# Fitting a minibinder to an arginine-rich helix on a putative endonuclease

How do you grip a surface made mostly of long, flexible, positively charged side chains? That is the problem at this site on a putative endonuclease from Pasteurellaceae. Arginines and lysines line a helix, with small alanines and a serine between them, so a binder has to accommodate charge while burying nonpolar surface.

Target sequence: MKYLTELGLPLIKPHFAQNIELGNTDLIAAKPWSVYLLHCSNQAFYCGISNQPEQRFKAHLAGKGAKFTRMHPPLEMRLVYQALSRAEASRLEAKIKRLSAAQKRSLWCKLAEYLSG

Starting minibinder, 94 residues: MIEKIKKALIYFKNNVSNEDLKKVAENMIKIIEEGEYSEKKLIELKNLQKQLDEIQAELVKLPEEEQDEAFKSYAIAMDLLELLMEVFEKKIAQ

Co-folded model of the target and the binder:
Amino acid sequence: MKYLTELGLPLIKPHFAQNIELGNTDLIAAKPWSVYLLHCSNQAFYCGISNQPEQRFKAHLAGKGAKFTRMHPPLEMRLVYQALSRAEASRLEAKIKRLSAAQKRSLWCKLAEYLSG
Amino acid sequence: MIEKIKKALIYFKNNVSNEDLKKVAENMIKIIEEGEYSEKKLIELKNLQKQLDEIQAELVKLPEEEQDEAFKSYAIAMDLLELLMEVFEKKIAQ
């Protein structure tokens, strides 16, 4: 968590705490926005937001995502934040997009595994 | 649905302080008023989405205390644009 502050990113509560406690079939209240990173085939990192990150990852894998990910298919997705309003997610996406490649890699290495292609 | 989107856009453009977001909303309204449901117009909407991406990159450079309101306005514009694109996609498919 301290690594987020070192990158100028806010600290927020663990993203999956409610899901783990309540289970996947329990009510996930609104489908809130998440900020994610993709590790792509050219070894770069792509930052995006979604309120349905699993569906968004499948779209990236199918070549129906951004131009960048059509040219450099994603290998893995990890979540940086979830349970956000669109405004909050958009602000954080913009901040993460300003990070250097080295900073994005440092952030990536500290994120939990989520989805692999 | 499209009339609800148009009403929301008119309210938004009359109340948003950011001139670039206002122009994006005005262009969405013009596209609605033209009444043409075509791939050409869908491409124009996608170009507006690119403009919103460029606006997003500028908003993060604002003083921190201004960012919350600016990103709320941005999120409204993007939500409305995405709804509008969905309507156009459905009508084109019909």
């Amino acid at each position: 968590m301290k690594y987020l502050t070192e990158l100028g990113l806010p600290l927020i509560k663990p993203h999956f705490a409610q899901n783990i406690e309540l289970g996947n079939t329990d009510l996930i209240a609104a489908k809130p926005w998440s900020v994610y990173l993709l590790h792509c085939s050219n070894q770069a990192f792509y930052c995006g937001i979604s309120n349905q990150p699993e569906q968004r990852f499948k779209a990236h894998l199918a070549g129906k995502g951004a131009k960048f990910t059509r040219m450099h298919p994603p290998l893995e997705m990890r979540l940086v934040y979830q349970a956000l309003s669109r405004a909050e997610a958009s602000r954080l996406e913009a901040k993460i997009k300003r990070l250097s490649a080295a900073q994005k890699r440092s952030l990536w290495c500290k994120l939990a595994e989520y989805l692999s292609g | 649905m499209i009339e609800k989107i148009k009403k929301a856009l008119i309210y938004f453009k009359n109340n948003v302080s950011n001139e670039d977001l206002k122009k994006v909303a005005e262009n969405m309204i013009k596209i609605i008023e033209e009444g043409e449901y075509s791939e050409k117009k869908l491409i124009e909407l996608k170009n507006l989405q690119k403009q919103l991406d460029e606006i997003q990159a500028e908003l993060v450079k604002l003083p921190e205390e201004e960012q919350d309101e600016a990103f709320k306005s941005y999120a409204i514009a993007m939500d409305l644009l995405e709804l509008l694109m969905e309507v156009f996609e459905k009508k084109i498919a019909q």

Every structure and every effect on binding here is predicted by a model, and none is measured.

At the start, binder helix 4 lies along the target helix. Its M78, D79 and E82 surround target R86, F71 covers the middle, and E64 pairs with target R91 and K95. Binder helix 3 adds Q56 and V60 near target A94. Each step makes swaps in the binder and is compared with the baseline, the best design so far.

## Step 1: Q56->A, A75->G, D79->E

This trio is far inferior by the score, with no reliable pose. Alanine cannot make the hydrogen bonds from Q56 (helix 3) to target E93 and the S90 backbone. In helix 4, glycine removes the methyl resting on target R86 and A87, while glutamate lengthens a salt-bridge partner of R86. Any of these could contribute.

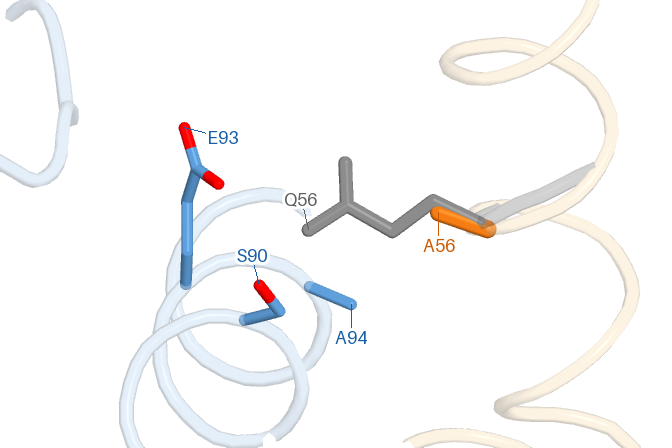
Q56->A on the baseline pose near target S90, E93 and A94, with the old side chain gray, the new one orange and target residues blue. Each close-up shows one of several predicted models, with close polar atoms joined by dashes; the text follows the consensus of the predictions, so the two can differ.

## Step 2: K61->R, E64->S, K72->R

The result is inferior by the score. The pose shifts, and S64 in helix 4 loses both salt bridges to target R91 and K95. R61 in helix 3 brings positive charge close to target R98, while position 72 still only grazes target A87. Poorer charge matching is a plausible cause.

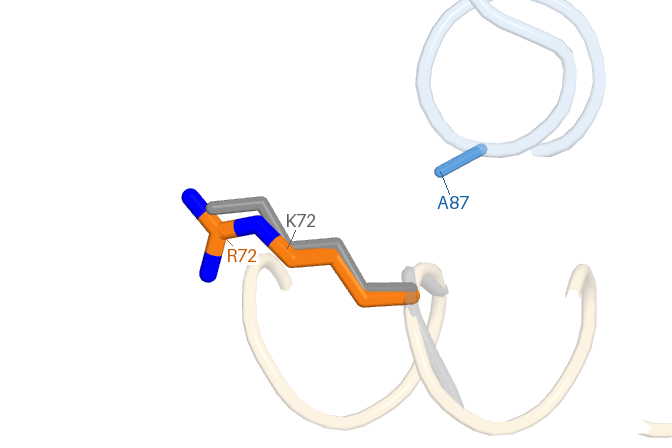
K72->R beside target A87, with the old binder overlaid on the new pose.

## Step 3: Q56->F, K72->R

By the score, this pair is far inferior, and the model cannot place the binder confidently. Phenylalanine puts a bulky ring where glutamine hydrogen-bonded to target S90 and E93. That seems more disruptive than changing the marginal K72, but the swaps are not separated.

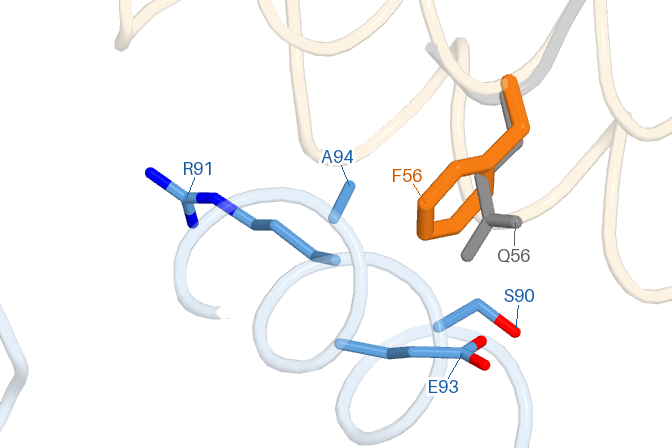
Q56->F on the baseline pose, with target S90, R91, E93 and A94.

## Step 4: S17->D, F71->K, E82->K

These swaps prove far inferior by the score, leaving the pose uncertain. Binder S17, in a loop, had no stable contact. F71, however, covered target A87, S90, R91 and A94, and E82 paired with target R86. Two new lysines facing a positive helix probably suit it poorly.

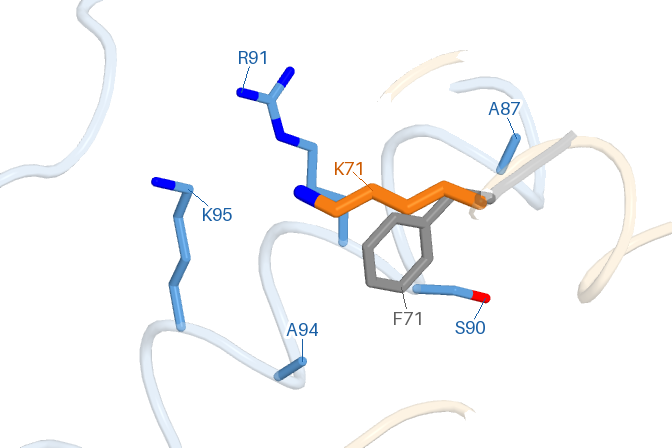
F71->K on the baseline pose, among target A87, S90, R91, A94 and K95.

## Step 5: K4->R

K4->R is superior by the score and becomes the baseline. The helix 1 lysine had no lasting contact, whereas arginine hydrogen-bonds to target N24 and lies against L27. The pose shifts, bringing binder A8, D79 and L83 against target L22, I28 and L27, respectively. The longer side chain, with its extra hydrogen-bond donors, seems to help engage a second patch beside the target helix.

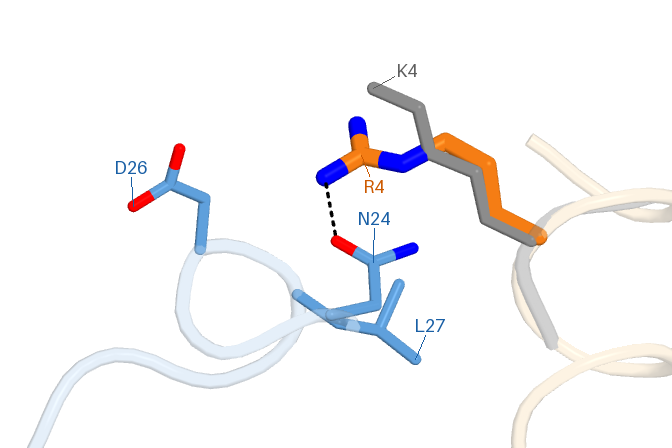
K4->R near target N24, D26 and L27, with the old binder overlaid on the new pose.

## Step 6: I5->F, Y11->W, A75->W

The combination is far inferior by the score, and no dependable pose emerges. In helix 1, I5 brushed target L27 and Y11 rested on target L22. A75 sat against target R86 and A87, where a tryptophan may simply not fit, although all three swaps add bulk.

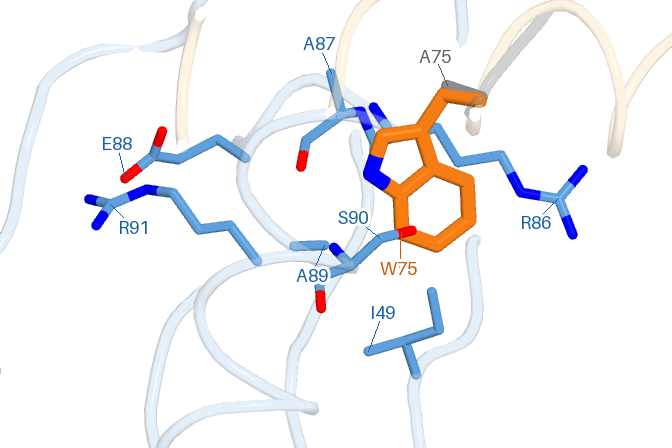
A75->W on the baseline pose, near target R86, A87, S90 and R91.

## Step 7: E82->D

On its own, E82->D is far inferior by the score, and the binding pose becomes uncertain. Aspartate keeps the charge that paired with target R86 but is one methylene shorter. Reach may matter in this baseline, though there is no trustworthy geometry to confirm it.

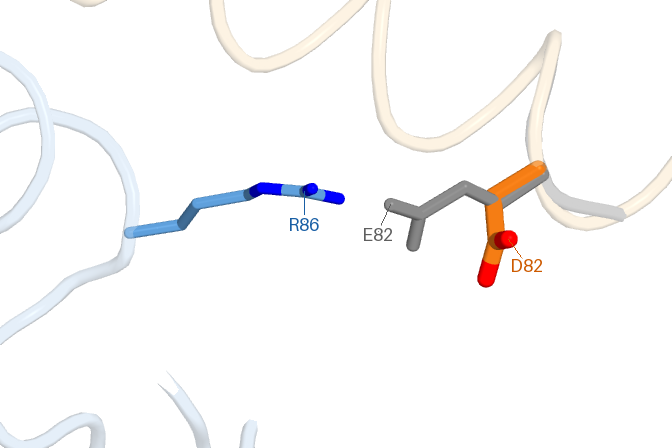
E82->D on the baseline pose, beside target R86.

## Step 8: M1->S

M1->S is about level by the score, so the baseline stays. The binder's first residue loses its contact with target L27, and binder A8, K72 and L83 each shed a packing contact too. These peripheral contacts appear dispensable here.

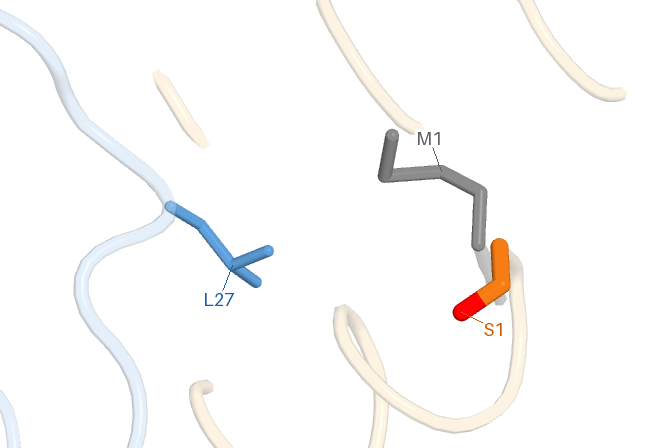
M1->S beside target L27.

## Step 9: Y11->F, K72->R

The score puts this pair down as inferior. F11, lacking the tyrosine hydroxyl, no longer holds against target L22, and R72 only skims target A87, where lysine had settled. The pose shifts, and binder D79 and L83 lose target I28 and L27. Looser packing may explain the drop.

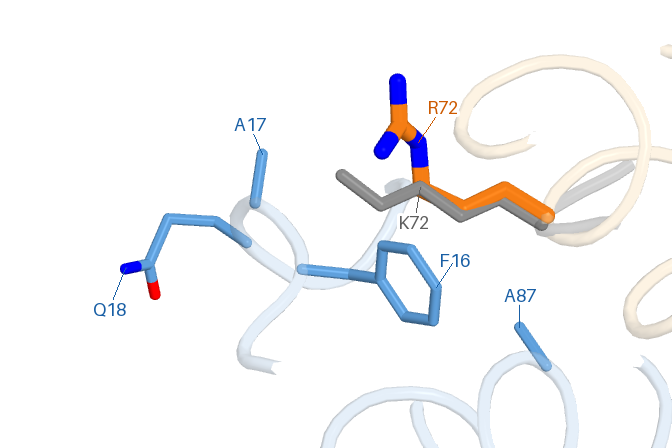
K72->R with target F16, A17, Q18 and A87.

## Step 10: Q67->N, E82->R

Together these are far inferior by the score, with no convincing pose. Asparagine shortens the helix 4 side chain that lay along target R91. Arginine replaces a salt-bridge partner of target R86 with a like charge, which is the likelier culprit on chemical grounds.

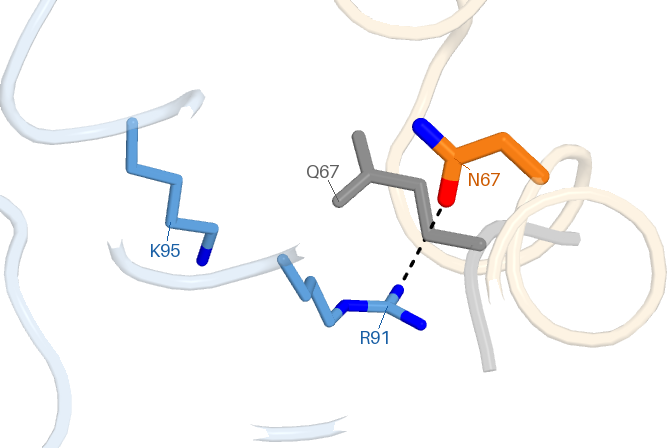
Q67->N with target R91 and K95.

## Step 11: L83->V

L83->V comes out far inferior by the score. Leucine in helix 4 reached target L27 and I28, while valine meets A29 instead. Binder K72 and D79 also lose packing, and a new salt bridge from binder D68 to target R91 does not compensate. Valine is shorter and less favorable in helices, and either could matter.

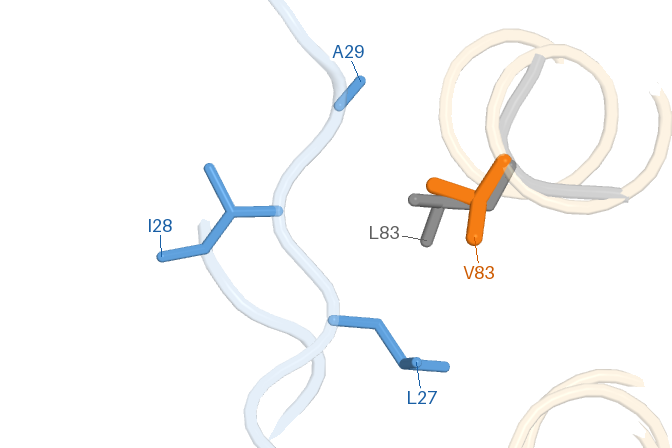
L83->V near target L27, I28 and A29, with the old binder overlaid on the new pose.

## Step 12: D79->E

By the score, D79->E is far inferior. The salt bridge to target R86 survives, as does contact with I28, but the side chain leaves I20 and lies against R86. Binder L83 loses target L27 and I28, and K72 loses target A87. The extra methylene seems to disturb the fit around it, even with the charge preserved.

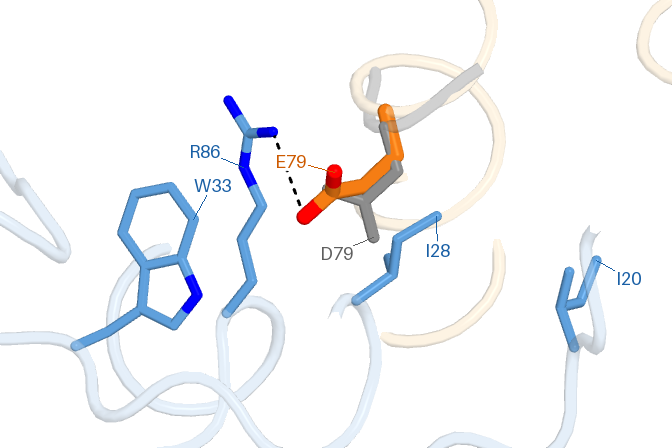
D79->E among target I20, I28, W33 and R86.

## Step 13: I5->W, E82->K

This variant is far inferior by the score. W5 makes no persistent contact, and K82 only brushes target R86, without a salt bridge. Binder D68 and L80 gain contacts while K72, D79 and L83 lose some. Charge reversal is a reasonable suspect, though it is not isolated.

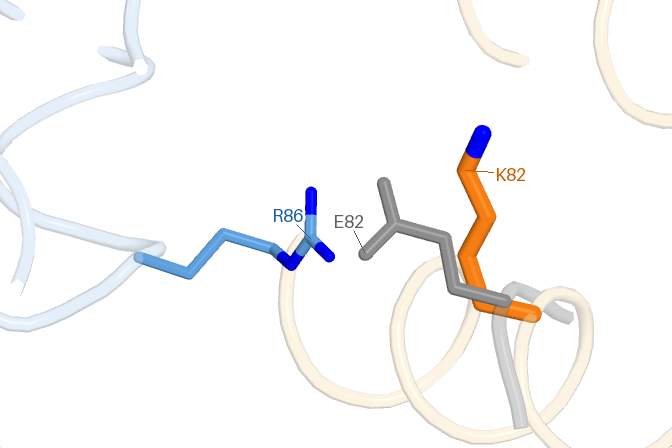
E82->K beside target R86.

## Step 14: Y11->N, Q56->K, E82->D

The three swaps are far inferior by the score and yield no settled pose. They remove the ring on target L22, replace the amide bonded to target S90 and E93, and shorten the acid at target R86. E82->D alone did comparable damage, so this says little about the other two.

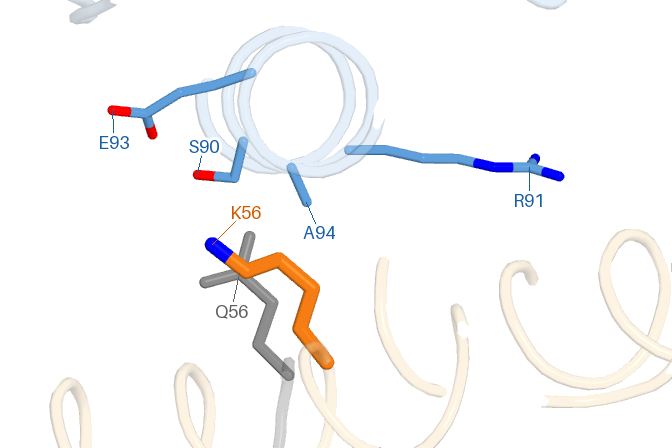
Q56->K with target S90, R91, E93 and A94.

## Step 15: L80->I, E82->R

Here the result is far inferior by the score. Position 80 in helix 4 loses its faint contacts with target L22, L27 and I28, and binder A8, D79 and L83 lose packing on that patch. R82 sits close to target R86, probably replacing attraction with repulsion.

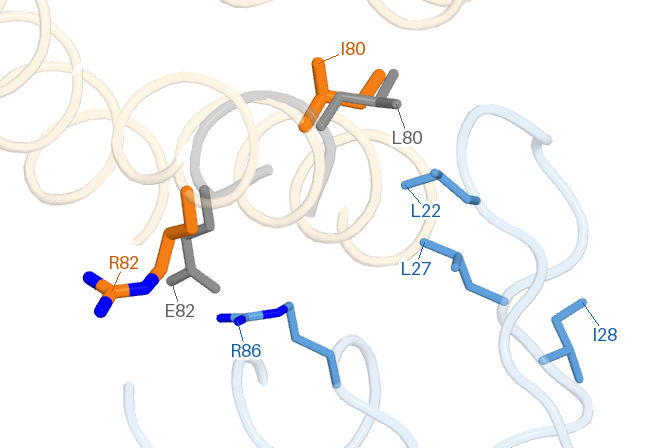
L80->I and E82->R with target L22, L27, I28 and R86.

## Step 16: F71->E, I76->V

This pairing is far inferior by the score, and its placement is unreliable. Glutamate might seem to suit a basic helix, but it gives up the broad ring covering target A87, S90 and R91. I76, also in helix 4, only skimmed target I20 and L22, so I suspect the lost ring more.

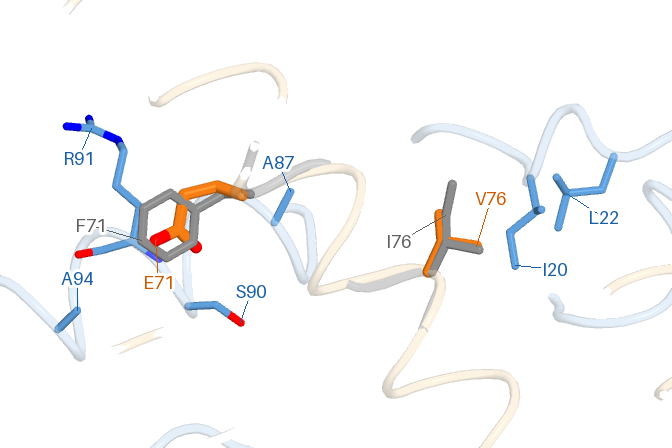
F71->E and I76->V on the baseline pose, with target I20, L22, A87, S90, R91 and A94.

## Step 17: S17->K, K61->L, E82->D

This set is superior by the score, and all three swaps enter the baseline. K17 has no stable target contact. L61 lies against target R98, which lysine only grazed, offering nonpolar surface without a like charge. D82 keeps the salt bridge to target R86.

Since E82->D fared so badly alone, its effect evidently depends on context. L61 may steady the other end of the interface, but no variant isolates it.

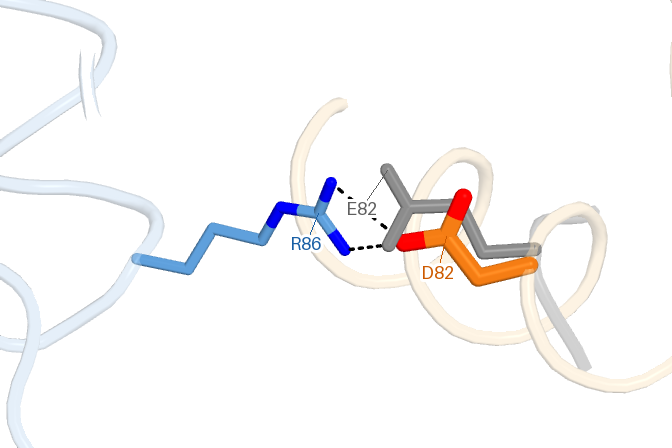
E82->D beside target R86.

## Step 18: L45->M, I76->Y

The pair is superior by the score, and both swaps carry forward. Position 45 in helix 3 stays out of steady contact. I76 rested on target I20, whereas tyrosine lies against target E21 and hydrogen-bonds to its backbone.

Binder M1, R4 and L83 gain target I28, L22 and I20, respectively, while R4 and L83 leave L27 and D79 leaves I28. Tyrosine's reach to the strand is an attractive explanation, though M45 could act indirectly.

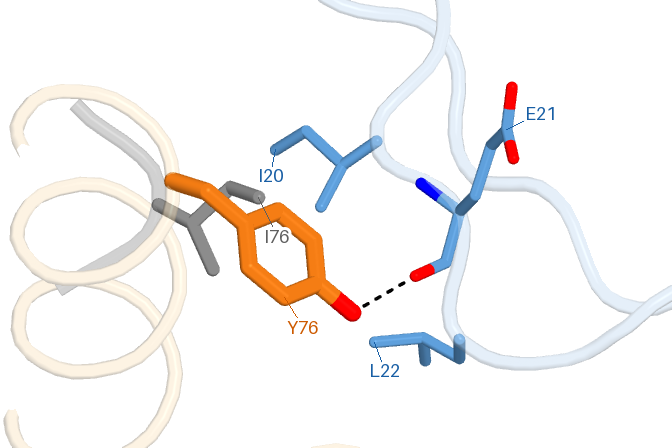
I76->Y with target I20, E21 and L22.

## Step 19: Q56->R

Q56->R is essentially tied by the score and is not kept. Arginine makes a salt bridge with target E93, replacing glutamine's hydrogen bonds and its contact with target A94. The trade looks even, suggesting that positive charge is acceptable where it has an acidic partner.

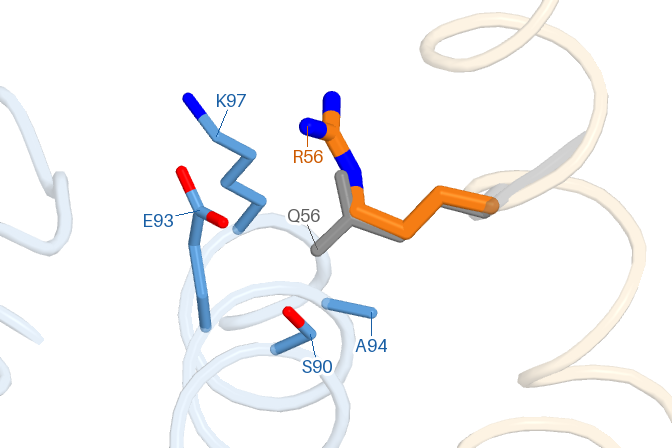
Q56->R with target S90, E93, A94 and K97.

## What this target wants from a binder

The best design comes from step 18 and carries K4->R, S17->K, L45->M, K61->L, I76->Y and E82->D. It is far superior to the start by the score, with a confidently predicted interface.

Final sequence: MIERIKKALIYFKNNVKNEDLKKVAENMIKIIEEGEYSEKKLIEMKNLQKQLDEIQAELVLLPEEEQDEAFKSYAYAMDLLDLLMEVFEKKIAQ

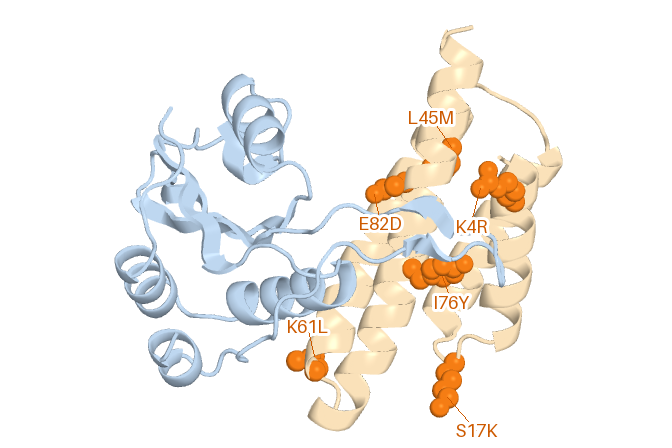
The final complex, with the target pale blue, the binder pale orange and side chains that differ from the start as orange spheres.

The predictions favor acids facing the target's basic helix: binder D79 and D82 at R86, E64 at R91 and K95, and D68 at R91. Length matters too. Position 79 prefers aspartate in the setting tested, while aspartate at 82 is favored only alongside other swaps.

Between the charges, the modelled interface relies on packing, with an aromatic ring at binder 71, a small residue at 75, and V60 and L61 against target R98. These preferences are less certain, because none was tested alone. Binder 56 takes a long polar partner for target E93, either glutamine or arginine.

On the neighboring strands and loop, the predictions favor binder R4, which ends up paired with target D26, Y76 at the backbone of target E21, and L83 against target I20 and I28. They argue against shortening L83, lengthening D79, and combinations that replace F71 with a charge, crowd position 75, or put a positive residue at binder 82, facing target R86.